Designing a minibinder against a cupin type-2 domain-containing protein

A proline flanked by leucine and tryptophan marks this site on a cupin type-2 domain-containing protein. It sits in a proline-rich loop, beside a strand and the target's C-terminal tail.

Target: MRFTGYVFASLLLVSPWTLADEHPASVRLESLLKADKSWDGTRYTHYPSGQPELSVVKITLPPHASLPWHQHAAPNAAYVLSGELTVEKKADGKKLTLRKGEVLPEMVGEIHRGHSGAEPVELIVFYAGQADAPLSTAE

Starting 70-residue helical binder: SNEENDEIADTFVRALEKSGKSDEFLKEVREYISSKDAERRKYLVLTFVAYLLMFGFEKTAEELSAYFSQ

Backbone model:
């Protein structure tokens, strides 16, 4: 004897483990960024072909500041150490706001800038650059 | 304000475009910053240091910061 009827019901899923995350002492991997596209959805195409030169820079913005319009030739990622960063694409005005602990996969070859709001912003920026090339170029 | 931030960024870019050396850039930027009151100078030093670091001018950023630390 076969049951052939189907009943669909919407269920509220409740997990007993959503209240706490108590982790025992062990090695922990937490992925902060894995991206083949910049934040505006544009695919990264390649790393620079010259002699590799990695850069890690700490940038501090005071409140209510804006960076100049600029671009990068190299893929780069910005970790928001503190505060909130808003990035803006010049071509279409698209924006993204990132908070402490989030990582920005930045645009390559597109004019953009960052803004701080009411609080200072601290960034750690990793550039996958090349020797004798600037990290940023002003518009 | 957005207008003020645009002026600050334009001042930096203009100085950068007109200077082939960090000394000439620093002179123009220091004069701009020094023309402001003490509270505004502190804000601008932090902002221009951030700009310089963003463009990879680490030594120039250190020199600017040191000049206004006295």
């Amino acid at each position: 004897m076969r049951f052939t009827g189907y009943v669909f019901a919407s269920l509220l899923l409740v997990s007993p483990w959503t209240l706490a995350d108590e982790h025992p002492a062990s090695v922990r991997l937490e992925s902060l960024l894995k991206a083949d596209k910049s934040w505006d959805g544009t695919r990264y195409t390649h790393y620079p072909s010259g002699q590799p030169e990695l850069s890690v820079v700490k940038i501090t913005l005071p409140p209510h500041a804006s960076l100049p319009w600029h671009q990068h030739a190299a893929p780069n990622a910005a970790y928001v150490l503190s505060g909130e960063l808003t990035v803006e694409k010049k071509a279409d005005g698209k924006k993204l706001t990132l908070r402490k602990g989030e990582v920005l996969p930045e645009m390559v070859g597109e004019i953009h800038r960052g803004h701080s709001g009411a609080e200072p912003v601290e960034l750690i920026v990793f550039y996958a650059g090349q020797a004798d090339a600037p990290l940023s170029t002003a518009e | 304000s957005n207008e003020e931030n645009d002026e600050i960024a334009d001042t930096f870019v203009r100085a950068l475009e007109k200077s082939g050396k960090s000394d000439e850039f620093l002179k123009e930027v220091r004069e701009y910053i020094s023309s402001k009151d003490a509270e505004r100078r502190k804000y601008l030093v932090l902002t221009f240091v951030a700009y310089l670091l963003m463009f990879g001018f680490e030594k120039t950023a250190e020199e600017l910061s040191a000049y206004f630390s006295q």

That proline is the target's P68, and the binder faces it with helices 1 and 3. The structures are models, and every effect on binding is computed rather than measured. Each trial makes substitutions in the current lead, initially the starting binder.

Trial 1. N5F, A50E and F55W are together disfavored by the calculation. In the lead, N5 of helix 1 hydrogen-bonds to target H64 and S66. On helix 3, A50 rests on target L61, and F55 on target P68, H70 and S136–A138. The variant cannot be placed reliably; lost hydrogen bonds, a charge beside leucine or a bulkier ring could each be responsible.

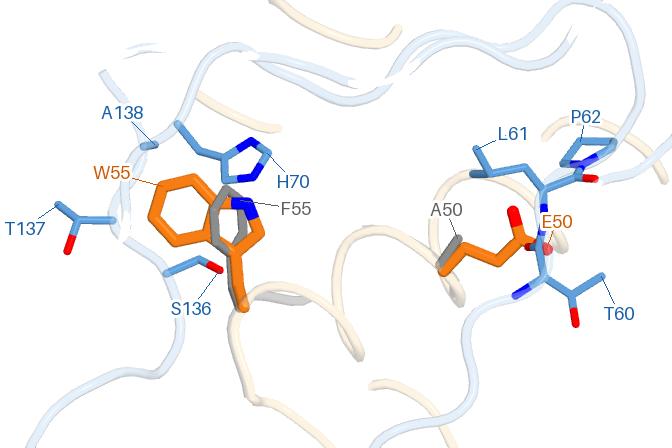
F55W and A50E overlaid on the lead's pose near target L61, H70 and S136–A138, with old side chains gray, new ones orange and target residues blue. Each close-up shows one of several predicted models, with close polar atoms joined by dashes; only those that persist from model to model count as bonds in the text.

Trial 2. With D6E, A50L and F55Y, predicted binding is reduced. D6 in helix 1 forms a salt bridge with target R113, and glutamate keeps the charge but lengthens the reach. Leucine may crowd target L61, while tyrosine adds a hydroxyl near the tail. With the pose uncertain, these effects cannot be separated.

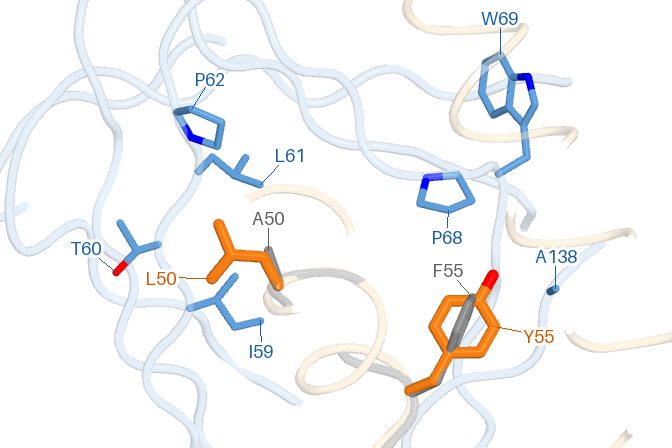
F55Y and A50L overlaid on the lead's pose near target L61, P68 and A138.

Trial 3. The helix 3 variant Y43L, T47I, Y51V is expected to be a weaker binder. Y43 lies against target P62 and Y51 against L67 and P68, both also hydrogen-bonding to the loop's backbone; T47 only grazes the loop. No dependable pose emerges, plausibly because aliphatic side chains supply neither rings to cover prolines nor hydroxyls.

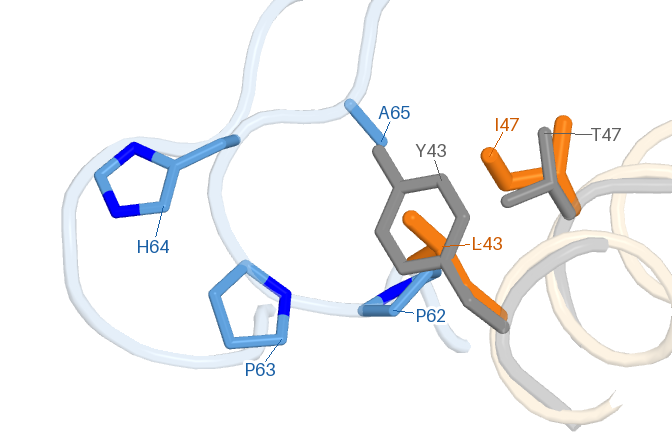
Y43L and T47I overlaid on the lead's pose beside target P62–A65.

Trial 4. The calculation disfavors D6E, V13L and A50K. V13 in helix 1 just brushes target P68 and A138, and the variant's contacts are unresolved. Every larger residue tried at binder position 50 has accompanied a loss, suggesting limited room by target L61, though none is tested alone.

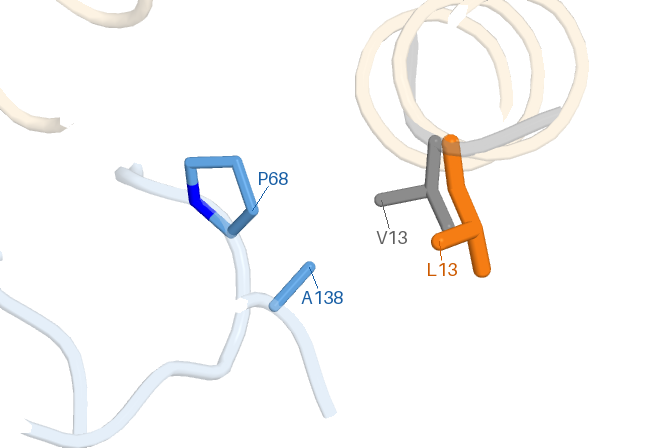
V13L overlaid on the lead's pose near target P68 and A138.

Trial 5. F12L alone reduces predicted binding. This helix 1 phenylalanine hardly reaches target P68, yet with leucine the complex is no longer modelled convincingly. So slight a contact explains little; the ring may instead support the binder's own packing.

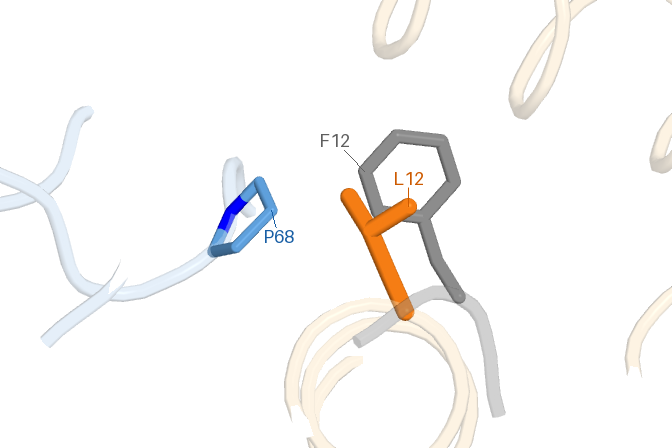
F12L beside target P68.

Trial 6. R30I, A38P and F55Y are strongly favored by the calculation, and become part of the current lead. Positions 30 in helix 2 and 38 in helix 3 make no lasting target contact before or after. Y55 keeps target S136 and T137 but gives up P68, H70 and A138, while binder V13 settles onto P68 and M54 packs against S136. F55Y also appeared in the unsuccessful trial 2, so its companions may matter.

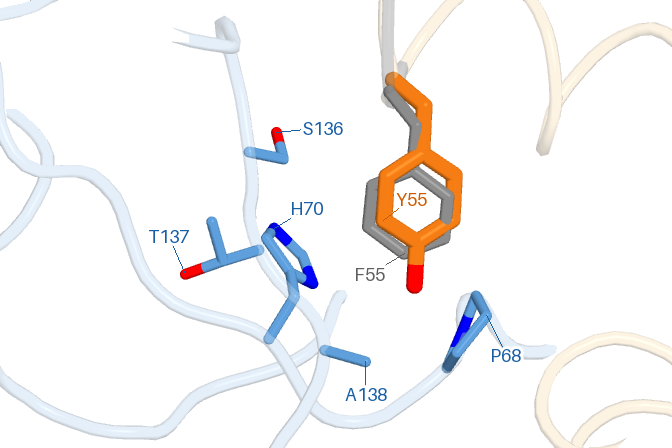
F55Y with target P68, H70 and S136–A138.

Trial 7. T60E improves predicted binding and is carried forward. Neither threonine nor glutamate at this position in the binder's helix 4 holds a contact with the target, so the interface offers no explanation. Glutamate's greater helix propensity is one possibility.

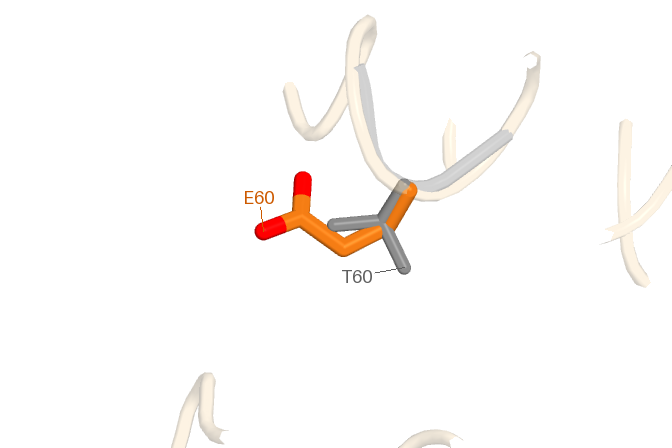
T60E, with no target residue near enough to draw.

Trial 8. Adding E3P, E17K and S19T, all in helix 1, gives what is expected to be a stronger binder, and the new lead. None of the old side chains engages the target; now P3 skims target H64 and K17 skims A138, while T19 stays clear. The pose shifts: binder N5 loses its hydrogen bonds to the loop, N2 packs against target P62 and H64, and D6 hydrogen-bonds to the S66 backbone. This repositioning may underlie the gain, but no single substitution can take the credit.

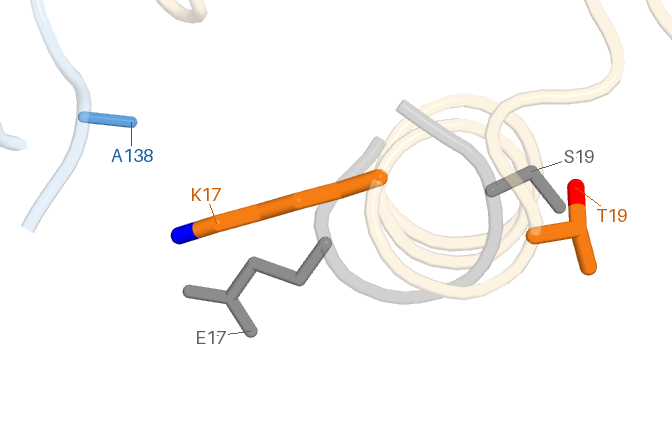
E17K and S19T, with target A138.

Trial 9. Predicted binding falls sharply with D6H, Y43N and Y55S. In the current lead, D6 bonds to target S66, Y43 covers P62 and P63, and Y55 now lies on P68 and A138. Small polar side chains probably cannot replace rings against these prolines, although the variant yields no trustworthy pose to check.

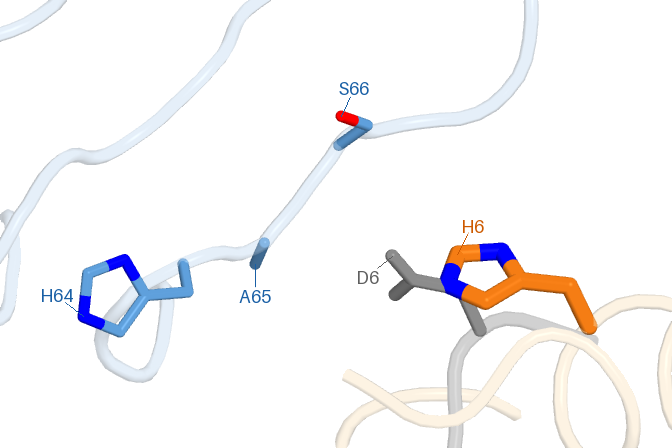
D6H beside target H64, A65 and S66.

Trial 10. L46E, L53Q and E58Y are strongly disfavored. The helix 3 leucines cover the target's strand and its exit, L46 on T60 and P62, and L53 on I59. E58 in helix 4 packs against target L135 and hydrogen-bonds to its backbone. The variant has no clear placement, consistent with polar groups spoiling a nonpolar patch or tyrosine failing to replace the carboxylate.

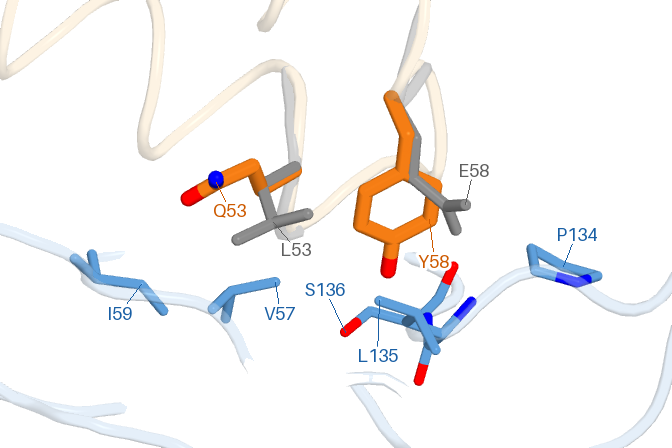
E58Y and L53Q overlaid on the lead's pose near target V57, I59 and P134–S136.

Trial 11. With P3Y, Y55L and G56N, the design is expected to be a much weaker binder. P3 has only its glancing contact with target H64, but Y55 covers P68, and G56, in the loop after helix 3, makes a backbone-to-backbone hydrogen bond with target S136. The new pose is unreliable; losing the ring or glycine's conformational freedom could account for it.

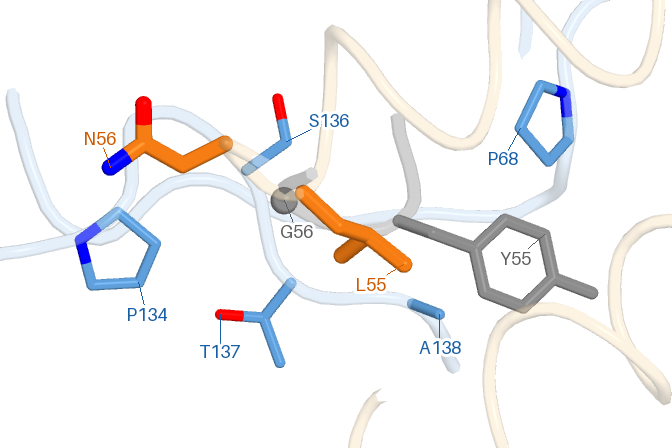
Y55L and G56N near target P68, P134 and S136–A138.

Trial 12. P3Q by itself greatly reduces predicted binding. Glutamine loses proline's light touch on target H64, and the binder moves. Y43 gains a hydrogen bond to the target's P63 backbone and packs on A65, and L46 reaches L61, but N2 leaves P62 and H64, and D6 loses its bond to S66. Proline's rigidity seems to position the start of helix 1.

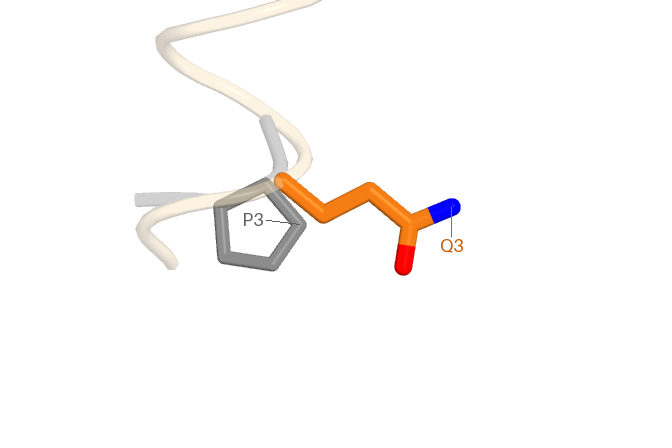
P3Q, with the old binder overlaid on the new pose and no target residue within drawing range.

Trial 13. The calculation strongly disfavors Y43L. Tyrosine spans target P62 and P63, and with leucine no credible complex is found. This isolates a substitution from trial 3 and suggests that hydrophobicity is not enough: a flat aromatic face suits proline rings better.

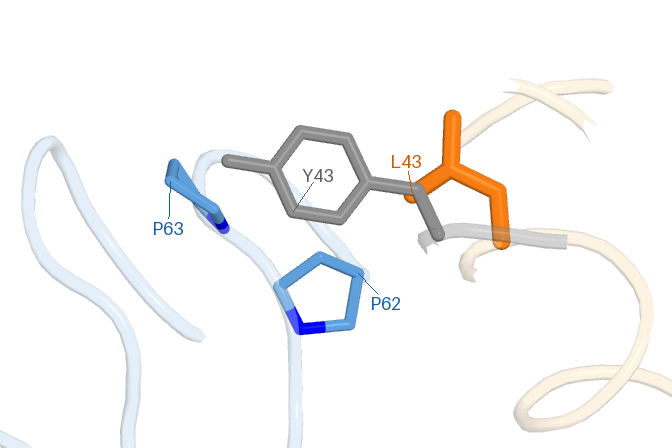
Y43L against target P62 and P63.

Trial 14. Y43D, L46M and E58R leave predicted binding far lower. Aspartate removes the ring from target P62 and P63, methionine is more flexible than the leucine on target T60 and P62, and arginine reverses the charge beside L135. The pose is indeterminate. Given trial 13, losing the tyrosine might suffice.

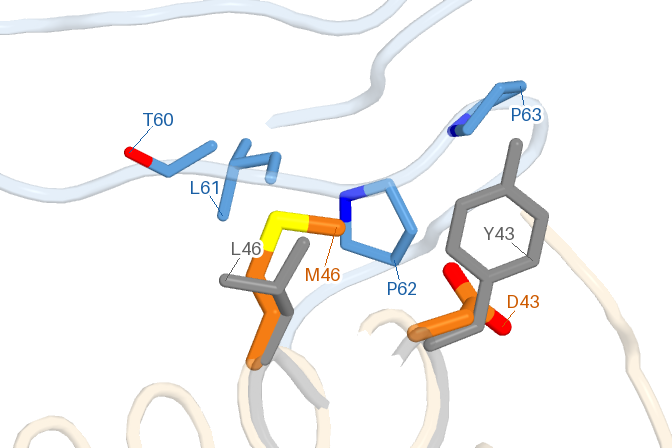
L46M and Y43D overlaid on the lead's pose near target T60–P63.

Trial 15. G56S is expected to make a much weaker binder. Serine packs against target P134 and hydrogen-bonds to the L135 backbone, replacing glycine's bond to S136. Binder E58 loses its own bond to L135, and distant N2 lets go of target P62 and H64. Even a small side chain appears to upset the fit against the tail.

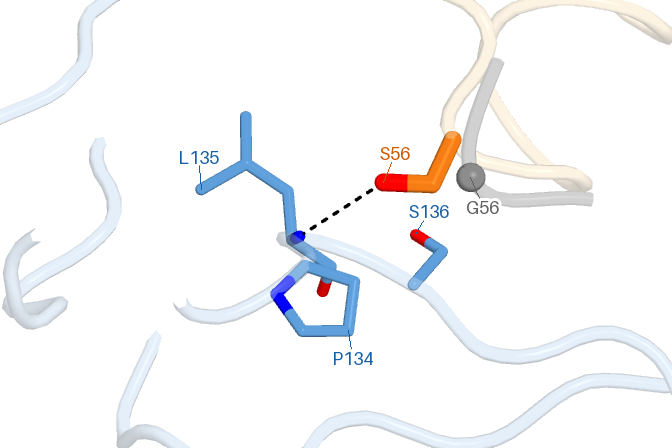
G56S beside target P134, L135 and S136.

Trial 16. K17R, A50G and M54L are heavily disfavored. K17 and A50 make only marginal contacts, whereas M54 in helix 3 lies across target L67, P68 and H70 and pairs its backbone with A138. Branched leucine may fit there poorly, and glycine may loosen the helix, but no firm pose is available to decide.

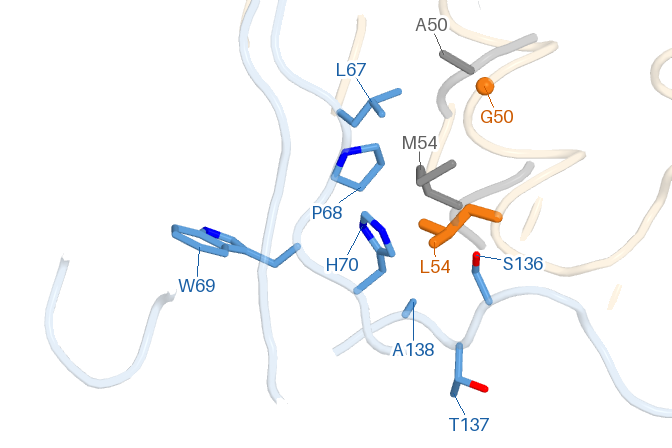
M54L and A50G near target L67–H70 and S136–A138.

Trial 17. The reversion Y55F reduces predicted binding. Phenylalanine keeps target P68 and A138 and adds H70, S136 and T137. However, the pose shifts, restoring binder N5's original contacts at the expense of N2's packing and D6's bond to target S66. Tyrosine's hydroxyl seems to favor a better overall placement in this background, despite the ring touching less of the target.

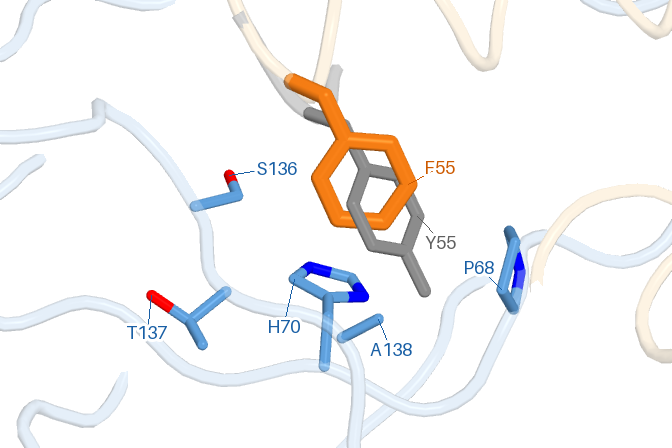
Y55F near target P68, H70 and S136–A138, with the old binder overlaid on the new pose.

The best design is the lead from trial 8, carrying E3P, E17K, S19T, R30I, A38P, F55Y and T60E. Its interface is modelled with confidence, and its predicted binding is much improved over the start.

Final binder: SNPENDEIADTFVRALKKTGKSDEFLKEVIEYISSKDPERRKYLVLTFVAYLLMYGFEKEAEELSAYFSQ

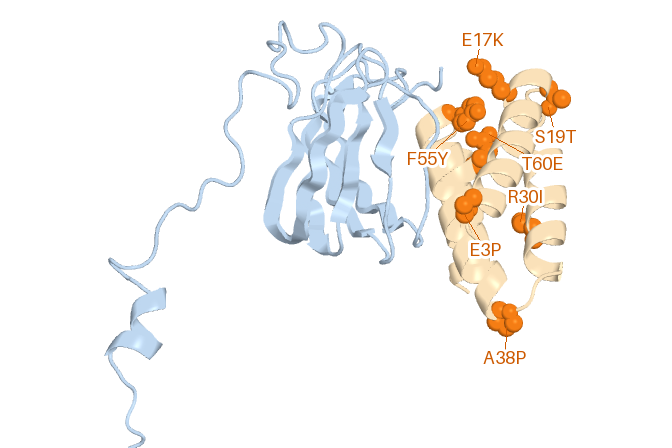
The final complex, with the target pale blue, the binder pale orange and side chains that differ from the start as orange spheres.

Against this target, the predictions favor aromatic cover for the loop prolines: binder Y43 on target P62 and P63, and Y51 and Y55 on P68, with Y51 also bonding to the S66 backbone. Nonpolar L46, L53 and M54 complete the helix 3 face, although they and Y51 are tested only in combinations. At the target's tail, the favored arrangement has glycine at binder position 56 pairing with S136, and E58 bonding to L135. In helix 1, P3 appears to hold N2 and D6 against the loop. Binder F12 and E60 are also preferred, despite little or no target contact.

The calculations argue against non-aromatic residues at binder position 43, a side chain at 56 and glutamine for P3. Less certainly, they discourage bulk at 50 and polar replacements for L46 and L53. Added local contacts are a poor guide when they cost the binder its hold elsewhere.